# A nanobody at the surface of a HIRAN domain protein

The target is a HIRAN domain-containing protein from Bacteroidota, and the sequence used here may be just one domain of it.

Target sequence: MVNQHYATFYIAGFTYWDGLDVFDELRVGMELRLEAEPLNGYDPNAVKILFHDTLLGYVPREANENLAKFLQLGHTELFSAKISRINPEAHPEKQICVTVKINKKERE

The binder is a nanobody (VHH) of 115 residues, starting from this sequence: QLQLVESGGGLVQAGGSMRLSCAASRNISGYIMGWHRQAPGKQRELVAKIIGDITNYADSVKGRFTISRDNTKNTVYLQMNSLKVEDTAVYYCAAWLIGSSDDYWGQGTQVTVSS

Predicted structure:
Amino acid sequence: MVNQHYATFYIAGFTYWDGLDVFDELRVGMELRLEAEPLNGYDPNAVKILFHDTLLGYVPREANENLAKFLQLGHTELFSAKISRINPEAHPEKQICVTVKINKKERE
Amino acid sequence: QLQLVESGGGLVQAGGSMRLSCAASRNISGYIMGWHRQAPGKQRELVAKIIGDITNYADSVKGRFTISRDNTKNTVYLQMNSLKVEDTAVYYCAAWLIGSSDDYWGQGTQVTVSS
């Protein structure tokens, strides 16, 4: 059994944050950190996407509601987010594609 | 659909000043507004952004450029002072709603700084 697909999307707002500072370090297959931002004044379902401590942007609204719910309740191990495509010549909002999967729980 | 139209670009001598305007087709109070620029052969870079009343600038323009907005006129401005030849680029107004899969861009306006 393998992890199940949750969503595939482009990072929203990639050029509005710090992603260009680390662009040359990003590689397909790298894991990114997801962090809920429930006190965000513009979207309480906001979910940040980080490379280490560098903010790359956000999970788009069409994919963020359920993700935010689980992350806000502390289920940070439930999801993995990995870079699935990088296209530096694309439109700024289509340069980094991320795939989020639901992790298979293995115990004992 | 939010439409953005830039104006105010042109030719200016180094050390001079120029103000860019970005007119939006509707209310911008809920958007992150930004100015980006792209010089020939370079990636488009964020120059300045404004979120509510909080402004942020690229290091290369801090102290020289000021972003502002007038929500009653749905307009964003970029005041550029102490211009350098290195500031020569096409300048784009952009709008983004946090978490949106889409953003909105203007057509761009050329700024050319001559020595």

The site on the target combines helical residues (Thr15, Tyr16, Trp17), the strand residue Tyr58 and loops bearing Ala12, Gly13, Tyr42, Asp43, Arg61 and Glu93. The nanobody meets it with its framework and its variable loops, CDR1, CDR2 and CDR3. Numbering is sequential along each chain and follows no antibody scheme.

All structures and outcomes here are computed predictions, and none has been checked by experiment. Each candidate makes one or more replacements in the baseline, the best binder design so far, and is compared with it.

## CDR3 and its CDR1 neighbours

Would I98Y together with S101Y help or hurt the interaction with the target?

The pair is predicted to hurt it badly. In the binder's CDR3, Ile98 lies against target Tyr42 and Tyr58 and hydrogen-bonds through its backbone to target Arg61, while Ser101 hydrogen-bonds to target Glu62. With both tyrosines present, the nanobody cannot be placed reliably. The rings may be too bulky, but neither can be blamed alone.

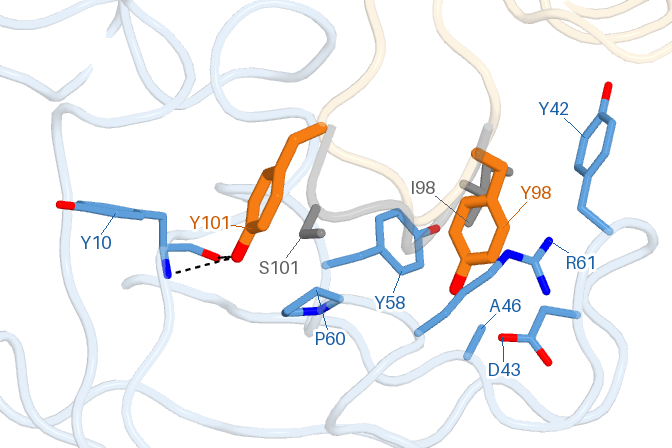
The I98Y and S101Y replacements, with old side chains in gray, new ones in orange and target residues, including Tyr42, Tyr58 and Arg61, in blue. These views use one predicted model apiece and draw its polar contacts as dashes; some don't hold up in repeat predictions, and the text doesn't count them.

Can S100Q be regarded as beneficial for engagement of the target?

No, it is predicted to be detrimental. Binder Ser100, in CDR3, only grazes target Ala12 and Arg61, yet glutamine leaves the bound arrangement uncertain. Such light contacts do not explain the loss, though the loop may need a small residue here.

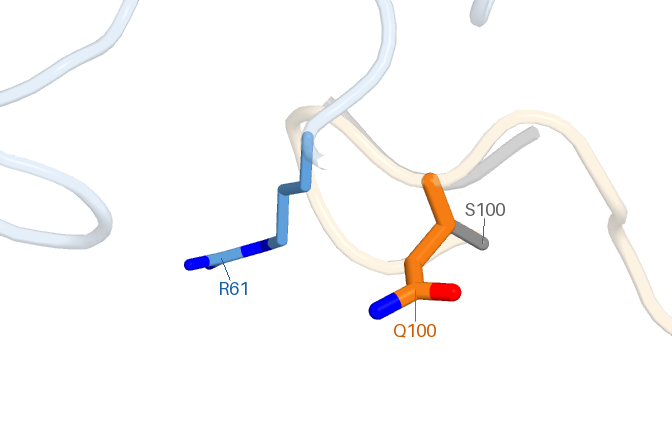
The S100Q replacement beside target Arg61.

Is a colleague justified in thinking that the candidate with I32W and W96V would bind more poorly than the baseline?

Yes, its predicted binding is far poorer. Binder Ile32, in CDR1, rests on target Tyr16 and Trp17. Binder Trp96, in CDR3, touches the same rings as well as target Ala12, Gly13 and Tyr58. Enlarging the first side chain while shrinking the second yields no dependable complex. Crowding, lost packing or both could be responsible.

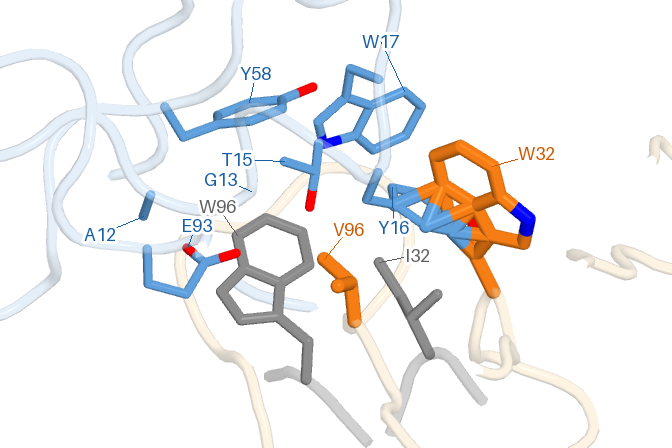
The I32W and W96V replacements near target Ala12, Gly13, Tyr16, Trp17 and Tyr58.

If the binder carried W96S, would its binding get stronger?

No, it is expected to weaken greatly. Serine is too small and polar to cover the surface that tryptophan spans between target Ala12, Gly13 and the aromatic rings, and no convincing binding mode remains. This lone replacement suggests that binder Trp96 is an anchor.

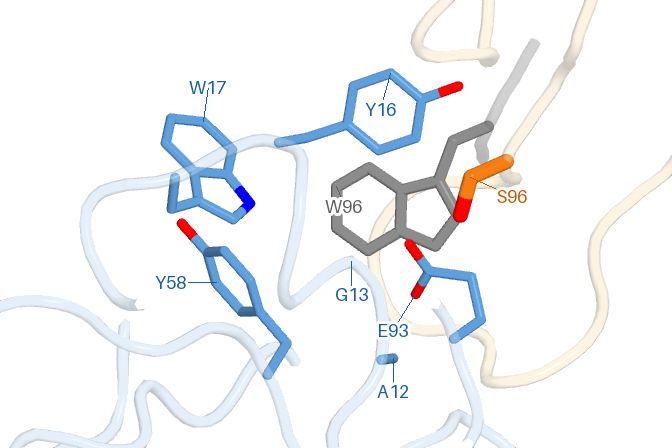
The W96S replacement among target Ala12, Gly13, Tyr16, Trp17 and Tyr58.

Would I98M help or hurt the interaction?

It is predicted to help, and this candidate becomes the baseline. Binder Met98 keeps the contacts with target Tyr42, Tyr58 and Arg61 and also reaches Trp17. Its flexible, unbranched chain probably fits among the rings more easily than isoleucine does. Contacts around target Tyr16 shift too: it gains a hydrogen bond with binder Asp103, while losing contact with binder Ile32 and its bonds to the backbone of binder Ala94 and Ala95.

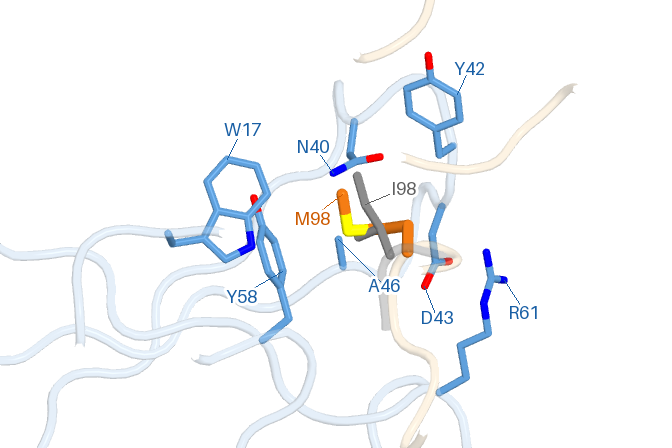
The I98M replacement near target Trp17, Tyr42, Tyr58 and Arg61.

Can I28V combined with I54T be considered beneficial?

Yes, the pair is computed to be beneficial, and both are carried forward. Neither binder position 28 in CDR1 nor 54 in CDR2 touches the target consistently, before or after, so contacts do not explain the gain. An effect on loop shape is possible, from either replacement or both.

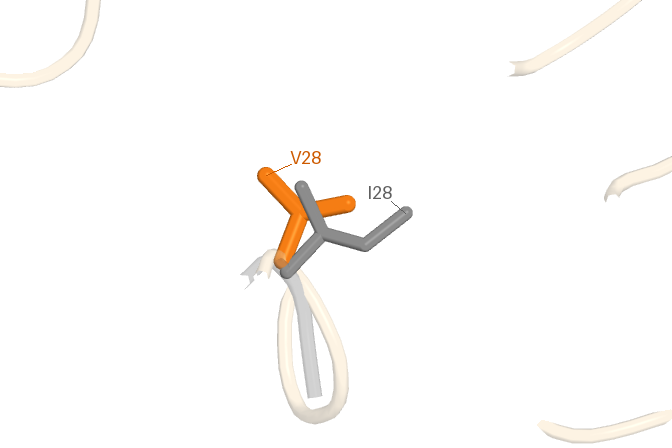
The I28V replacement, with no target residue near enough to be drawn.

Is it true, as a colleague suspects, that the I32F candidate would bind more poorly than the baseline?

Yes, the prediction agrees. Binder Ile32 now touches only target Trp17, and phenylalanine adds contact with Tyr16. However, binder His36 leaves target Thr15, and target Tyr16 loses both its packing with binder Ala94 and its hydrogen bond with binder Asp103. The larger ring seems to gain its contact by displacing its neighbours.

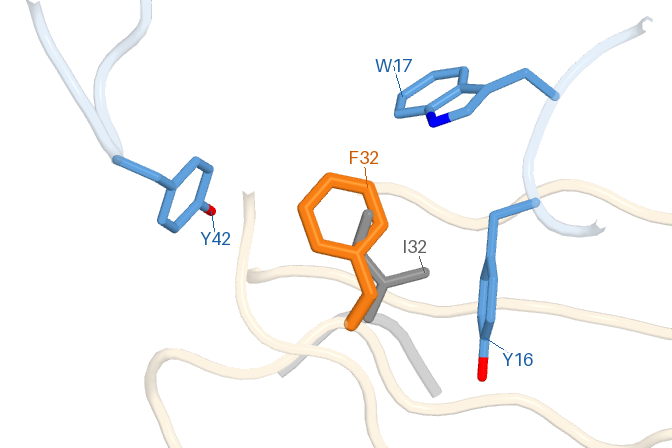
The I32F replacement beside target Tyr16, Trp17 and Tyr42.

If the binder carried W96T and S100R, would it hold the target more tightly?

No, modelled binding is much weaker. In the baseline, binder Trp96 covers target Ala12, Gly13, Tyr16 and Trp17, while binder Ser100 skims target Ala12, Gly13 and Glu93. The candidate has no trustworthy placement. Losing the large ring could suffice, as W96S suggests, but the long, charged arginine may contribute.

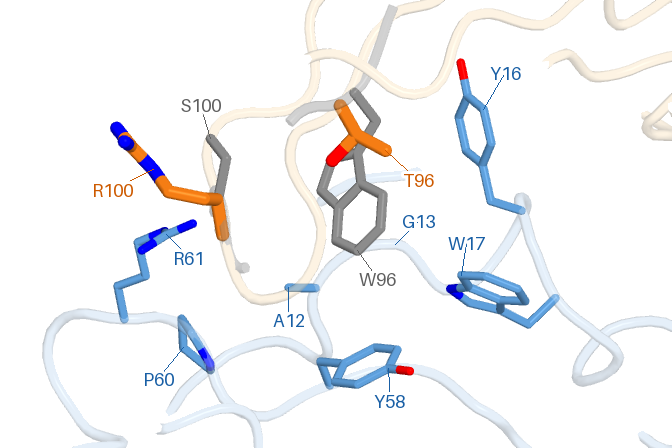
The W96T and S100R replacements near target Ala12, Gly13, Tyr16, Trp17 and Arg61.

Would I32Q help or hurt the interaction with the target?

It is predicted to hurt severely. A polar amide takes the place of the hydrocarbon lying against target Trp17, and the complex is no longer well defined. Taken with I32F, this suggests that binder position 32 suits a nonpolar side chain of moderate size.

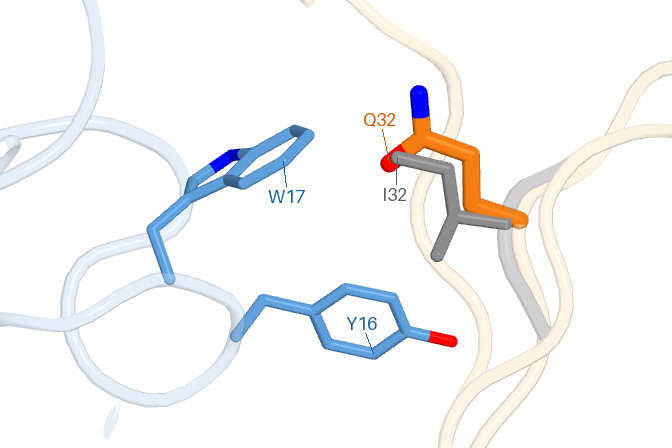
The I32Q replacement beside target Tyr16 and Trp17.

Can D103K be regarded as beneficial for engaging the target?

No, it is computed to be highly detrimental. Binder Asp103, in CDR3, sits against the like-charged target Glu93, so a positive charge might seem attractive. But the aspartate also contacts target Tyr16 and hydrogen-bonds to it, and with lysine no reliable complex emerges. That local fit probably matters more than relieving the repulsion.

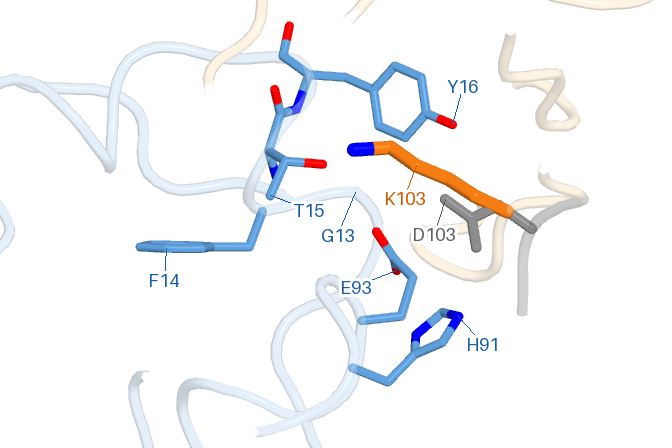
The D103K candidate laid onto the earlier design's pose, near target Thr15, Tyr16, His91 and Glu93.

## CDR2 beside target Tyr42

A colleague thinks the G52Y candidate would bind more poorly than the baseline. Is that so?

Yes, poorer binding is predicted. Binder Gly52 only brushes target Tyr42, whereas tyrosine settles against it. The added contact does not explain the decline, but glycine may allow a CDR2 backbone shape that other residues strain.

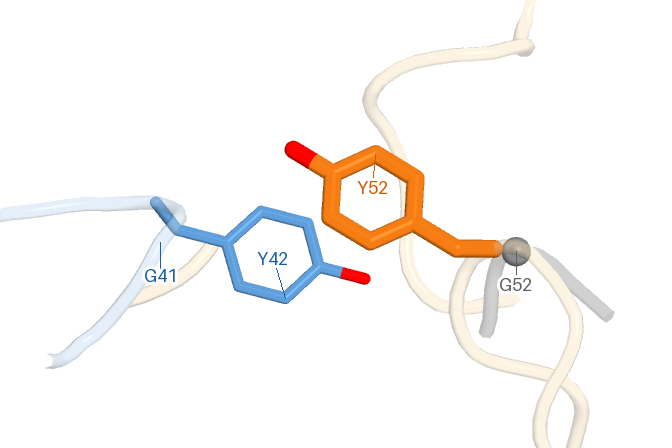
The G52Y replacement beside target Gly41 and Tyr42.

If the binder carried G52L, would its binding get stronger?

No, it is expected to weaken sharply. Leucine turns a glancing contact with target Tyr42 into packing and a backbone hydrogen bond, while target Trp17 trades its contact with binder Met98 for one with binder Ile51. Both replacements at position 52 add contact yet fare worse, consistent with a need for glycine's small size or flexibility.

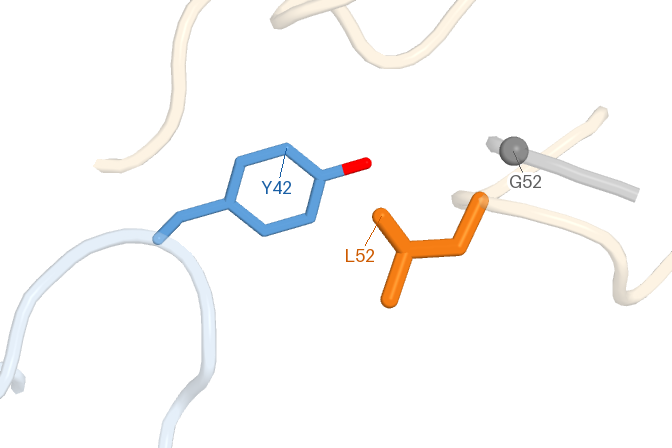
The G52L replacement beside target Tyr42.

## The tip and base of CDR3

Would G99S help or hurt the interaction?

It is predicted to help, and it joins the baseline. Binder Ser99 retains glycine's backbone-to-backbone hydrogen bond with target Arg61, now packs against that residue too, and adds a hydrogen bond to target Asp43. Binder Trp96 also regains contact with target Tyr58. A small hydroxyl side chain seems well suited to this charged patch.

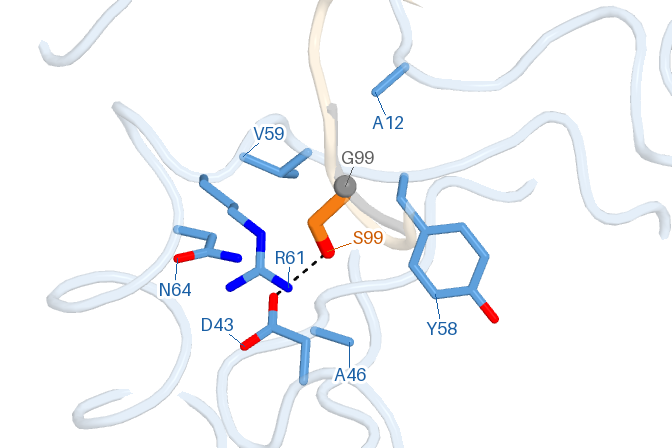
The G99S replacement near target Asp43, Tyr58 and Arg61.

Can A94L together with A95V be counted as beneficial?

No, the pair is predicted to be strongly detrimental. At the base of the binder's CDR3, Leu94 touches target Tyr16 as alanine does, and Val95 turns a faint contact with it into a backbone hydrogen bond. New contacts form elsewhere with target Thr15, Tyr42 and Arg61, but the binder's framework residues His36 and Leu46 lose their packing on target Tyr16. The added bulk may unseat that ring.

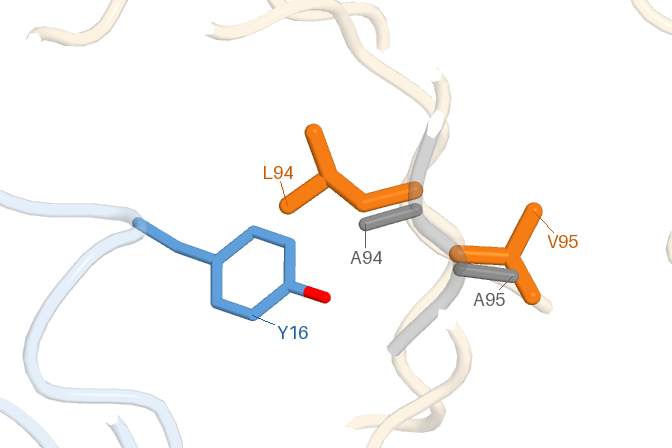
The A94L and A95V replacements beside target Tyr16.

Is a colleague's view correct that the A94M candidate would bind more poorly than the baseline?

Yes, its modelled binding is far poorer. Binder Met94 lies against target Tyr16 just as alanine does, so the contacts offer no explanation. Both candidates that enlarge position 94 fare badly, which suggests that room there is limited.

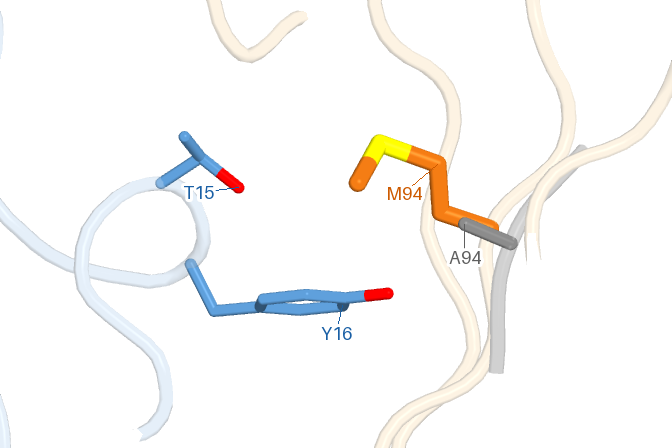
The A94M replacement beside target Thr15 and Tyr16.

If the binder carried W96F, would its binding strengthen?

No, a large weakening is predicted. Phenylalanine still covers target Ala12, Gly13 and Tyr16 but no longer reaches Trp17 or Tyr58. Target Tyr16 gains contact with binder Ile32 while losing its packing with binder Ala94 and its hydrogen bond with binder Asp103. Binder Ser99 also stops packing against target Arg61. The site appears to need the full span of tryptophan's fused rings.

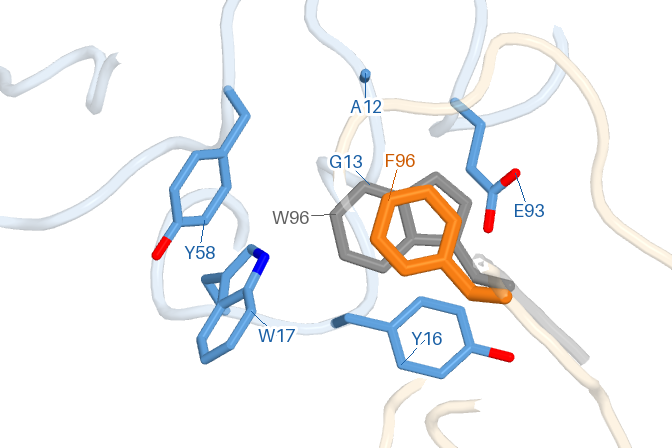
The W96F replacement among target Ala12, Gly13, Tyr16, Trp17 and Tyr58.

Would S101I help or hurt the interaction?

It is computed to hurt. In this baseline, binder Ser101 lightly touches target Ala12, Pro60 and Glu62. Isoleucine is just as loosely engaged, with target Glu93 in place of Glu62. These contacts explain little, though a hydrophobic group near acidic residues, with little surface to pack against, may be a poor match.

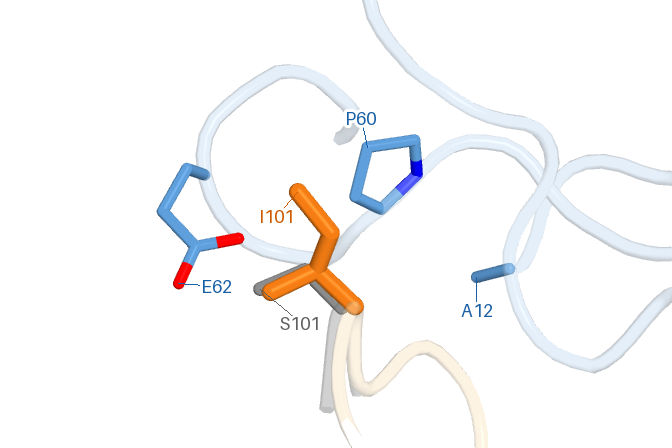
The S101I replacement near target Ala12, Pro60 and Glu62.

## The CDR1 edge

Can G30L be regarded as beneficial for engagement of the target?

No, it is predicted to be about neutral, and the baseline keeps its glycine. Either residue at binder position 30 merely grazes target Tyr42. This edge seems to have room for leucine without offering it a useful partner.

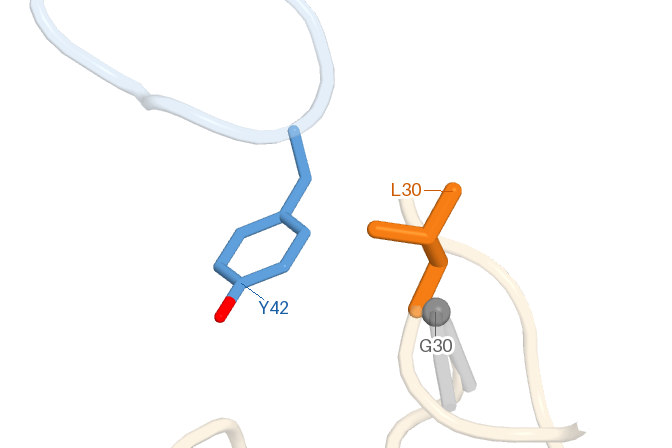
The G30L replacement beside target Tyr42.

## The interface as a whole

The best design carries I28V, I54T, I98M and G99S. It ranks far above the start, and its interface is predicted with confidence.

Its sequence is: QLQLVESGGGLVQAGGSMRLSCAASRNVSGYIMGWHRQAPGKQRELVAKIIGDTTNYADSVKGRFTISRDNTKNTVYLQMNSLKVEDTAVYYCAAWLMSSSDDYWGQGTQVTVSS

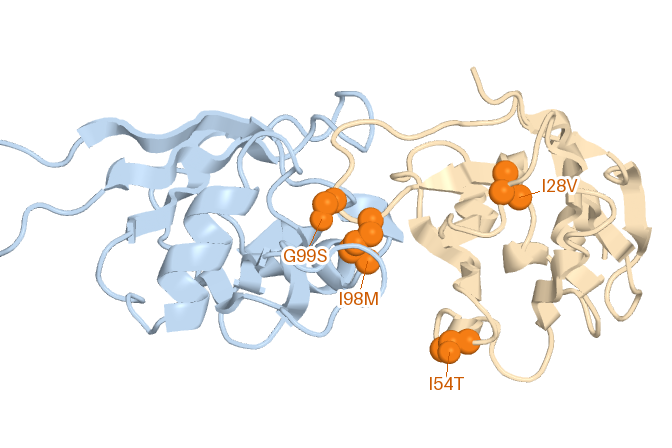
The whole final complex, with the target in pale blue, the binder in pale orange and the side chains that differ from the start as orange spheres.

The predictions favor a binder whose CDR3 covers the target's aromatic residues and hydrogen-bonds to the polar groups nearby. That means tryptophan at 96, spanning target Tyr16, Trp17 and Tyr58, and flexible methionine at 98, which in the best design lies against target Asn40, Tyr42, Asp43 and Tyr58. Serine at 99 bonds to target Asp43, aspartate at 103 bonds to target Tyr16, and the backbone at 98 and 99 holds target Arg61.

Around this core, they favor a medium aliphatic side chain at binder position 32 against target Trp17, and a small alanine at 94, which lets the framework's His36 and Leu46 meet target Tyr16. Glycine at 52 and serines at 100 and 101 are preferred over the larger residues tried. The changes they disfavor are shrinking Trp96, reversing the charge at 103, making 32 polar or aromatic, and adding bulk at 52 or 94, even when new contacts appear.